Mutations in a helical minibinder against a bacterial DUF4183 domain-containing protein

The starting design was a helical minibinder of 91 residues that could not be placed with confidence on its target, a bacterial DUF4183 domain-containing protein. All structures and binding outcomes described here were predicted by computation, and none came from an experiment.

Target sequence, possibly one domain of the protein: MALQLMKLFVGAATAITTVPTSTKFFYVAAADTAAGATLTIDAADFLDDSGNAVTTLPALATDNSYYTVYVNGVLQMDGISTYTPGGTGVGSLAIDVPAGTDTIPAGTPIVLEIVQFAPTATTDVET

Starting binder sequence: SEKEKVLDEIDKALDKEIQKLKADGKLNNAKITILTRIKNLIRRIRNNLSLEQLRRLLRMFRKYFEEEIPYSELFNSPEFQEFSEIAAKAQ

Here is the predicted structure of the unmutated complex.
């Protein structure tokens, strides 16, 4: 059985705007972190890109964000770190140092970069 | 007390997830450290948390761990954000 369908014209135009933001946080290791151990950096121990004390690590936009970790200028593989947003005592970056690898020595610079997107869409529909 | 019972159930939920992470054969020390830190912090600031706030945290932990929802979403949950704000003020 075939239905006879009335065809309607629908025109749609979508404008999409996306502005990425980059926020960087800086830390210098205060002590050695041995292989097999975890380096945990509280939110309050970071400095921002202006050298000011940080108190809060930002919540990440769901599906519209990522972060990267540099240890001594070397980008680290995904999965060795855990990012927790929030203020002092809650917000942190925790970095696993795999067993059988080098220590993270005191004085090692750590950089956390957070990139977030806030896309907007405006759709004009003509019928 | 009813609050202490809920705190014990939160400890159990977090400990269960920690044991799961230890057993899965992956490098999970950062996750284990963070969950342990959260467990200890909830206990430390328990007097700043209401019974209903503790019940919401318990439900959130159980749901997210049982459904294996990524920790990034857990940390963005309203329950965790409320806890995080209270913890920052208490310290």
């Amino acid at each position: 059985m075939a239905l006879q369908l009335m065809k309607l014209f629908v025109g749609a135009a979508t404008a999409i705007t996306t502005v990425p933001t980059s926020t960087k946080f800086f830390y210098v290791a205060a002590a050695d972190t041995a292989a097999g151990a975890t380096l945990t950096i509280d939110a309050a121990d970071f400095l921002d890109d202006s050298g000011n004390a940080v108190t809060t690590l930002p919540a990440l936009a769901t599906d519209n964000s990522y972060y990267t970790v540099y240890v001594n200028g070397v980008l680290q593989m995904d999965g060795i770190s855990t990012y927790t947003p929030g203020g002092t005592g809650v917000g942190s970056l925790a970095i696993d140092v795999p067993a059988g690898t080098d220590t993270i020595p005191a004085g090692t610079p750590i950089v956390l970069e957070i990139v977030q997107f806030a896309p907007t869409a405006t759709t004009d529909v003509e019928t | 007390s009813e609050k202490e019972k809920v705190l014990d159930e939160i400890d159990k939920a977090l400990d269960k997830e920690i044991q799961k992470l230890k057993a899965d054969g992956k490098l999970n020390n950062a996750k284990i450290t963070i969950l342990t830190r959260i467990k200890n912090l909830i206990r430390r600031i328990r007097n700043n948390l209401s019974l209903e706030q503790l019940r919401r945290l318990l439900r959130m932990f159980r749901k997210y761990f049982e459904e294996e929802i990524p920790y990034s979403e857990l940390f963005n949950s309203p329950e965790f954000q409320e806890f995080s704000e209270i913890a920052a003020k208490a310290q």

Each mutant was built from, and compared with, the best design up to that point, called the parent sequence.

I34→T, in the binder's second helix, gave a better predicted binder and was carried forward. The design now took up a defined position, with T34 resting against target T82. A smaller, more polar side chain may suit this threonine-rich strand surface, though there were no reliable isoleucine contacts to compare.

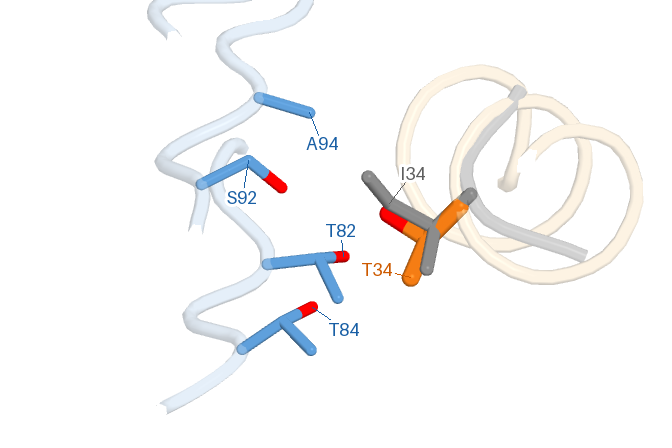
Binder I34→T with target T82, T84, S92 and A94; close-ups show the old side chain in gray, the new one in orange and target residues in blue. Here and below, any dashes link polar atoms that lie close in one sampled model; the text counts only contacts that most of the models share.

F75→N, in the fourth helix, left predicted binding about the same and was not kept. The phenylalanine had lain across target Y83, T84 and P85. Asparagine still touched P85 and hydrogen-bonded to the Y83 backbone, while binder Y71 gained packing against target T82 and a hydrogen bond to T84. These additions may have offset the loss of the ring.

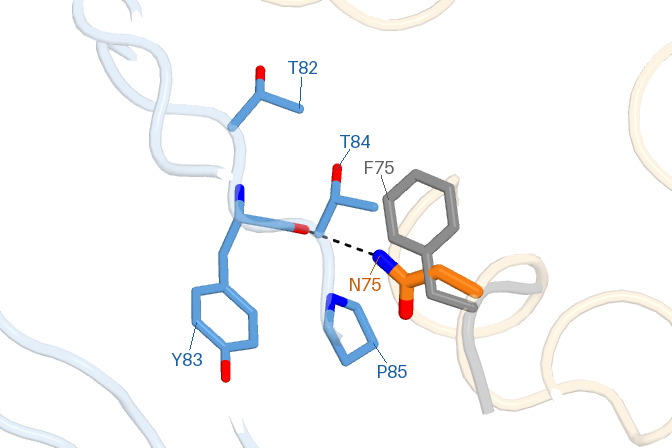
Binder F75→N beside target T82, Y83, T84 and P85.

With T33→D in the second helix, the mutant performed much like the parent sequence in silico, so T33 stayed. Threonine had only grazed target T38 and T40, whereas aspartate formed a hydrogen bond with T40. A carboxylate pairs well with a hydroxyl, but the cost of shedding water may have cancelled the gain.

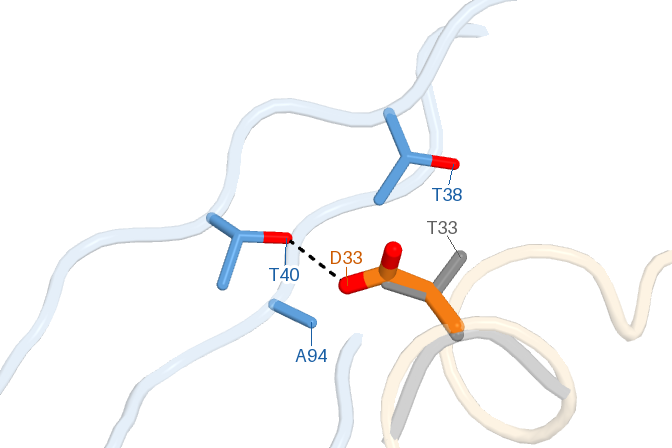
Binder T33→D with target T38, T40 and A94.

D24→S, in the first helix, made no appreciable difference to predicted binding and was set aside. Neither side chain held a lasting contact with the target, which probably explains why the charge was dispensable.

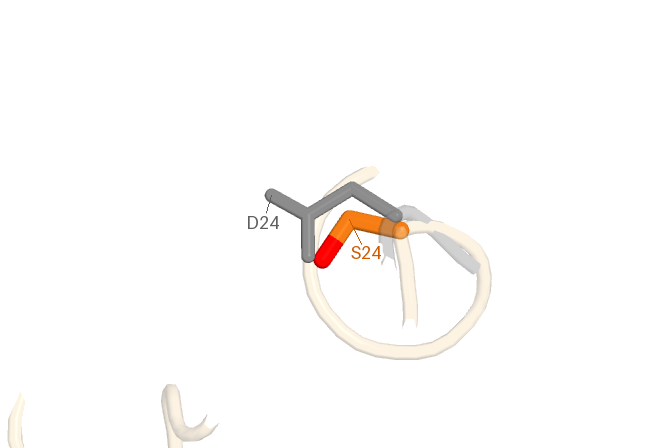
Binder D24→S, with no target residue near enough to draw.

The pair L41→K and S72→Q outperformed the parent sequence in silico, and both were retained. In the second helix, leucine had packed against target V90, while lysine only brushed T88, G89 and V90. In the fourth helix, serine had made no stable contact, but the longer glutamine reached target L60 and hydrogen-bonded to the Y83 backbone. Binder N76 also gained a hydrogen bond to target T62. The fourth helix seems the likelier source of the gain, but neither mutation was tested alone.

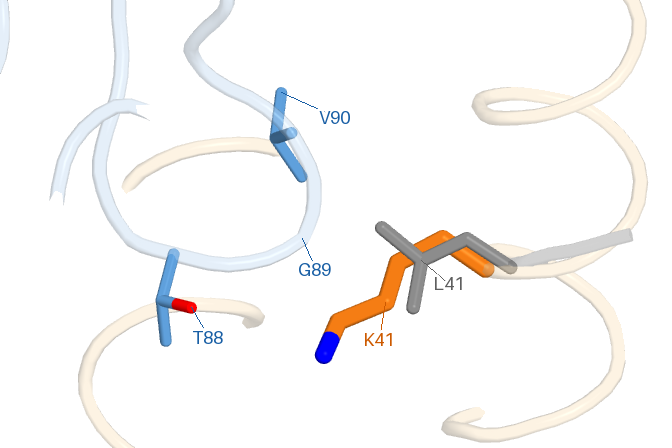
Binder L41→K next to target T88, G89 and V90.

N76→G, in the fourth helix, came out about level in silico and was not adopted. Asparagine had hydrogen-bonded to target T62 and the backbone of L60, and glycine kept neither bond. Those bonds apparently added little net benefit in this parent sequence.

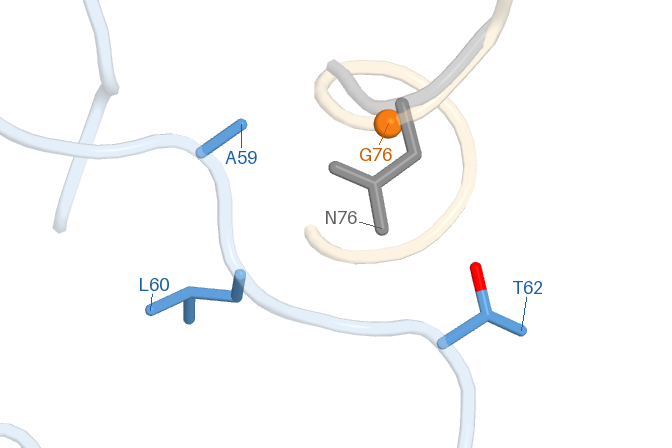
Binder N76→G with target A59, L60 and T62.

A88→L, in the fifth helix, made a better predicted binder and joined the parent sequence. Alanine had no persistent contact, and leucine just reached target T55, T56 and G87. Elsewhere, binder R37 gained packing against target G89 and a hydrogen bond to the G91 backbone. With so light a direct contact, the benefit may have come partly from better seating against that target loop.

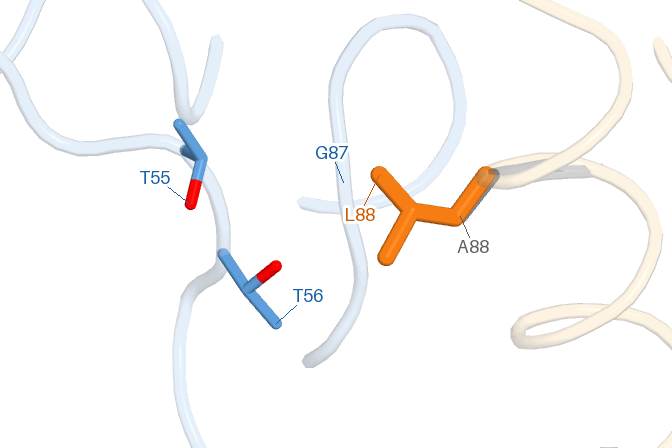
Binder A88→L near target T55, T56 and G87.

S84→V, also in the fifth helix, underperformed in silico and was dropped. Serine had skimmed target P85, G86, G87 and V90. Valine settled against G86, but binder Q72 lost its hydrogen bond to the target Y83 backbone. In this sequence, the branched side chain may have gained local packing by nudging the fourth helix out of place.

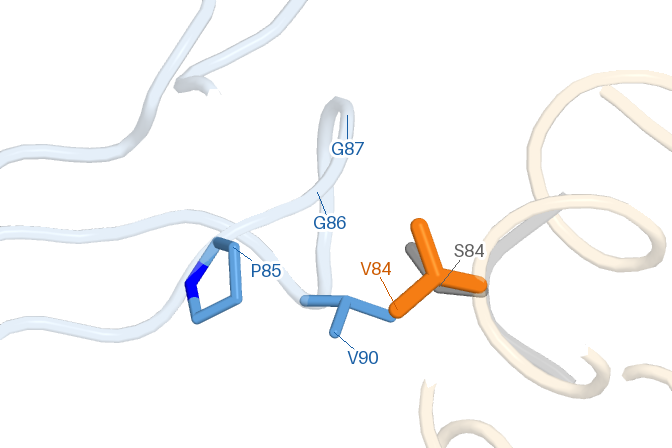
Binder S84→V with target P85, G86, G87 and V90.

F83→I, in the same helix, produced a far poorer predicted binder and was rejected. Phenylalanine had rested on target V90, which the shorter isoleucine no longer engaged. Binder K41 picked up a contact with target G89, but binder R37 lost its bond to the target G91 backbone. The ring's reach was probably needed to cover the hydrophobic valine and steady the binder on this loop.

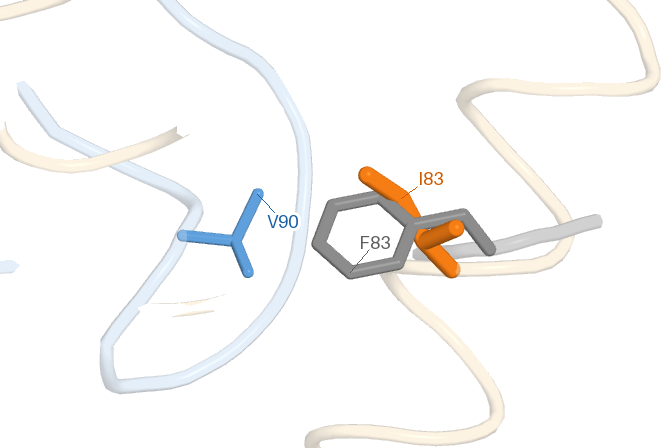
Binder F83→I beside target V90.

The N76→L mutant fell far below the parent sequence in silico and was discarded. Leucine packed against target L60 and T62 in place of asparagine's hydrogen bonds to them. Because glycine had given up those bonds harmlessly, the likelier problem was nonpolar bulk next to the target's backbone and hydroxyl groups.

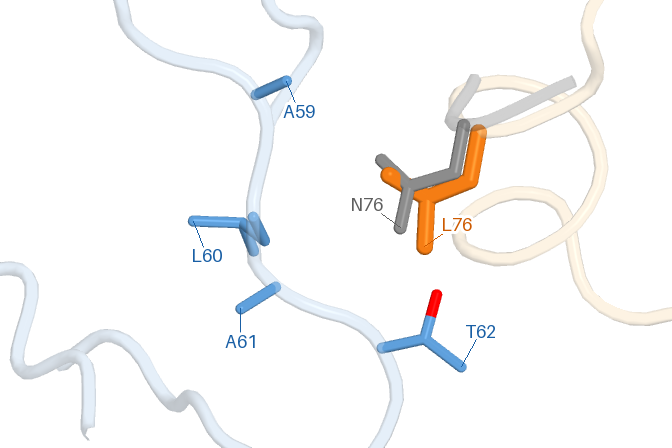
Binder N76→L with target A59, L60, A61 and T62.

Combining L27→M, N29→Q, N76→S and F83→A gave a much poorer predicted binder, and none was kept. In a binder loop, M27 extended leucine's contacts with target D96 and P98 to G36, A37 and V97. In the second helix, Q29 lay against target T38, without the backbone hydrogen bond that N29 had made to target D96. Binder S76 kept the bond to the target L60 backbone but not to T62, and binder A83 lost target V90. Binder T33, T34 and F80 also came away from target T40, T84 and V90, respectively. Removing F83 is a plausible cause, given the isoleucine result, but the effects could not be separated.

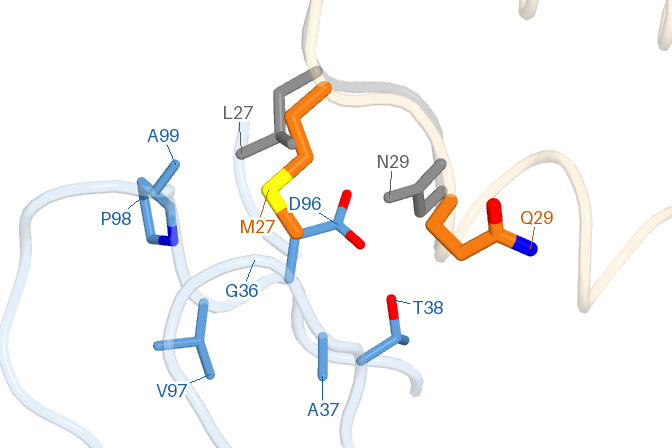
Binder L27→M and N29→Q among target G36, A37, T38, D96, V97 and P98.

Together, T33→D, K39→R, K41→H and Q81→K outperformed the parent sequence in silico, and all were carried forward. Binder T33 had by now been packing against target T40; aspartate hydrogen-bonded to it and rested on T38. Binder H41 kept lysine's contact with target V90 and added G89, where a flat ring can lie close to the backbone. Binder position 39, in the second helix, stayed out of contact, and position 81, in the fifth, still only grazed target A59. T33→D alone had been neutral earlier, which points tentatively to histidine or to the combination.

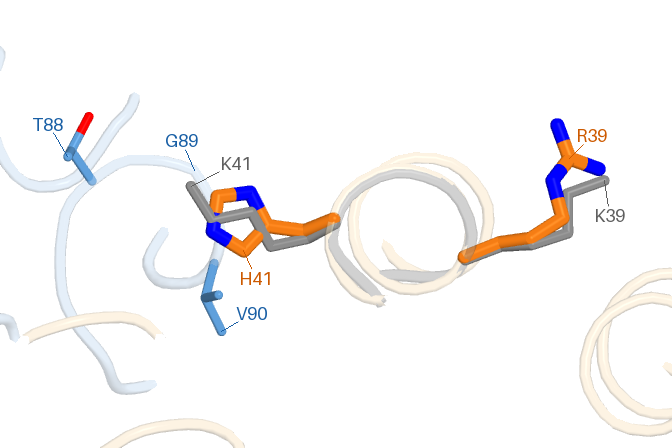
Binder K41→H and K39→R, with target T88, G89 and V90.

F75→H underperformed by a wide margin in silico, so phenylalanine remained. Histidine touched target L60 and P85 but gave up the packing against Y83 and T84, and binder Q72 lost its bond to the target Y83 backbone. Polarity alone is an unlikely explanation, since asparagine had been tolerated here. That earlier mutant, however, had gained compensating contacts and had no Q72 bond to lose.

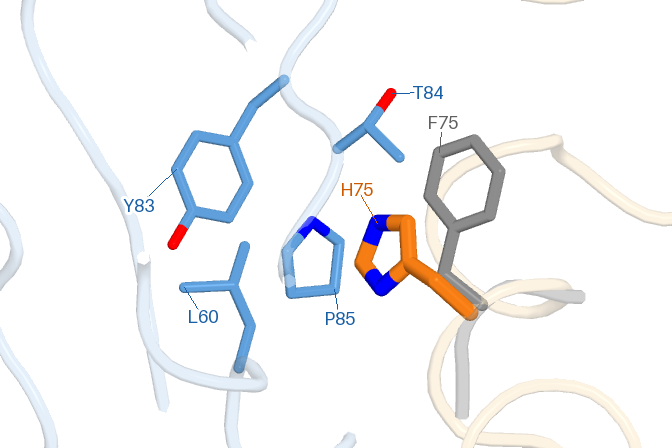
Binder F75→H with target L60, Y83, T84 and P85.

S84→V, tried on the updated parent sequence, yielded a better predicted binder and was kept. Valine again packed against target G86, replacing serine's glancing contacts with P85, G86 and V90. This time binder Q72 held its hydrogen bond, although binder F80 lost contact with target V90. The four mutations adopted in between presumably changed how the valine was accommodated, so that the same substitution could hurt in one sequence and help in another.

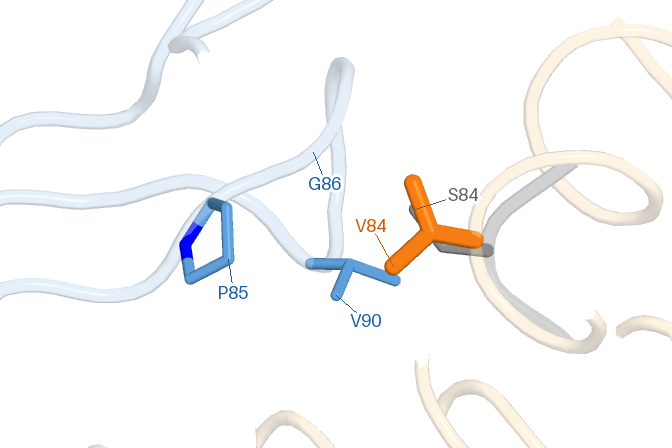
Binder S84→V beside target P85, G86 and V90.

A mutant carrying A30→V, F75→L, N76→S and L88→Y was a far poorer predicted binder and went no further. It had no reliable placement on the target, leaving its contacts unknown. In the parent sequence, A30 of the second helix had sat against target A94, with a backbone hydrogen bond to D96. Binder F75 had covered target Y83 to P85, binder N76 had bonded to the target L60 backbone, and binder L88 had made only light contact. Crowding at position 30 or loss of the ring at 75 may have contributed, but neither was isolated.

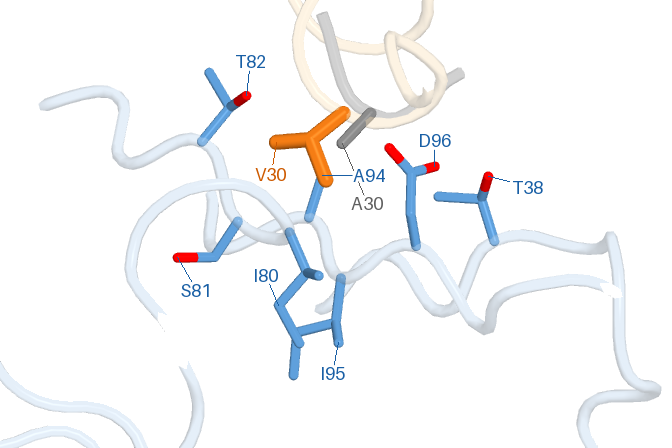
Binder A30→V, overlaid on the earlier design's pose, with target T38, T82, A94 and D96.

The set L27→Y, R37→Q, Q72→M and L88→E greatly underperformed in silico and was abandoned. No dependable binding position emerged. Binder R37 had formed a salt bridge with target D42, bonded to the G91 backbone and packed against T40 and G89, a role that the shorter, neutral glutamine could hardly fill. Methionine likewise lacks the amide with which Q72 could bond to the target Y83 backbone. Both losses are plausible causes, though the mutations also replaced binder L27, against target D96 and P98, and the lightly touching L88.

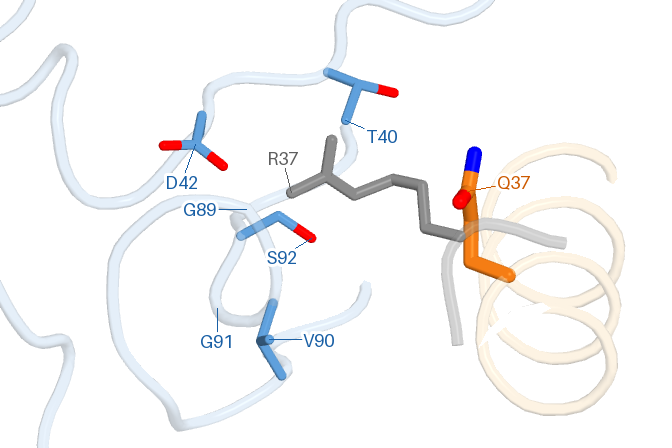
Binder R37→Q with target T40, D42, G89, V90, G91 and S92.

N76→Y made the design a much poorer predicted binder, and asparagine was retained. Tyrosine leaned on target L60 instead of hydrogen-bonding to its backbone, and binder F80 gained a contact with target P85. Alongside the leucine and glycine results, this suggests that the site tolerated losing a side chain far more readily than gaining a bulky one.

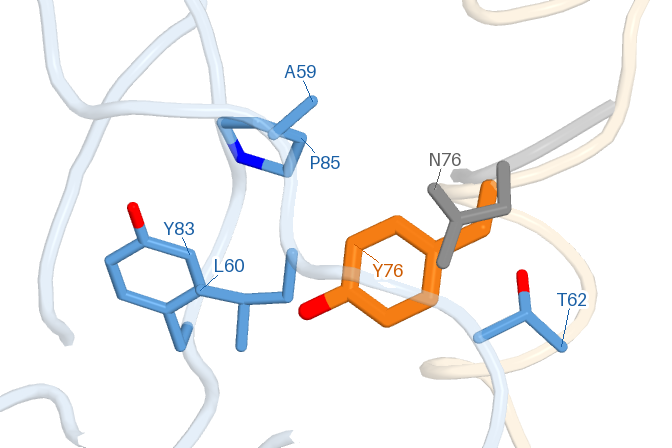
Binder N76→Y near target A59, L60, T62, Y83 and P85.

With A30→M, the mutant fell far short of the parent sequence in silico and was not kept. Alanine had fitted against target A94 while its backbone bonded to D96, but the methionine mutant could not be confidently positioned. A long side chain probably stopped the second helix from approaching the target strand so closely.

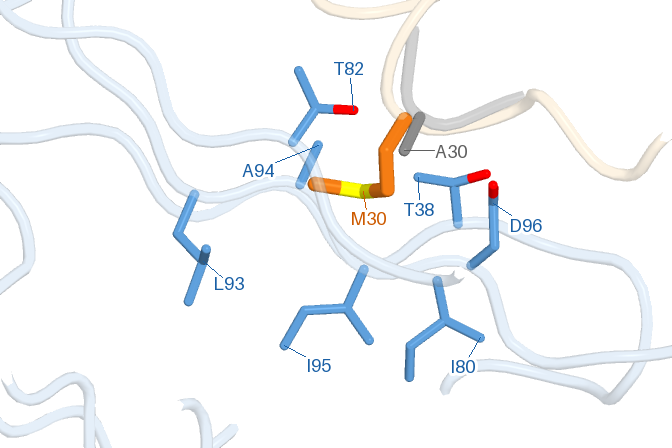
Binder A30→M, overlaid on the earlier design's pose, with target T38, I80, T82, A94 and D96.

The best design overall carried T33→D, I34→T, K39→R, L41→H, S72→Q, Q81→K, S84→V and A88→L. It was a far better predicted binder than the starting design, with a confidently modelled interface.

Final binder sequence: SEKEKVLDEIDKALDKEIQKLKADGKLNNAKIDTLTRIRNHIRRIRNNLSLEQLRRLLRMFRKYFEEEIPYQELFNSPEFKEFVEIALKAQ

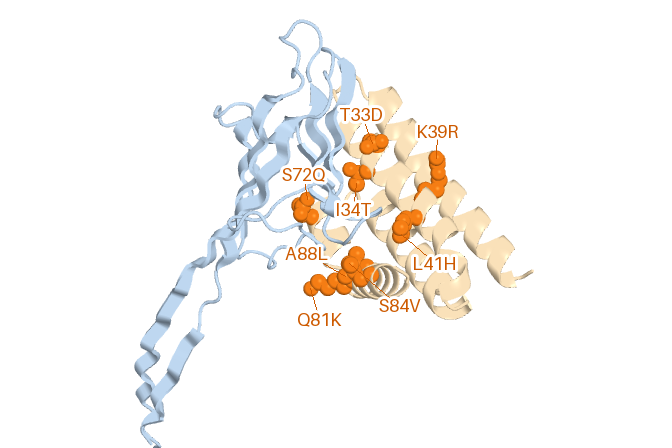
The whole final complex, with the target in pale blue, the binder in pale orange and side chains that differ from the start as orange spheres.

Against this target, the predictions favored a second helix with small or polar side chains facing the strands: alanine at binder position 30 against target A94, threonine at 34 against target T82 and T84, and arginine at 37 reaching target D42 and the G91 backbone. The backbones of binder residues 29 and 30 bonded to target D96, with binder L27 packed alongside. Aspartate at 33 bonded to target T40 but showed no benefit alone.

Along the target stretch from Y83 to V90, the favored binder offered phenylalanines at 75 and 83, leucine at 88, histidine at 41 and a glutamine at 72 able to bond to the backbone. The evidence for positions 37, 41 and 72 came only from combined mutants, and valine at 84 was favored only in the sequence where the Q72 bond survived. The predictions argued against a long side chain at binder position 30, bulky residues at 76, a smaller replacement for F83, and substitutions at 75 that surrender the ring's packing without compensation.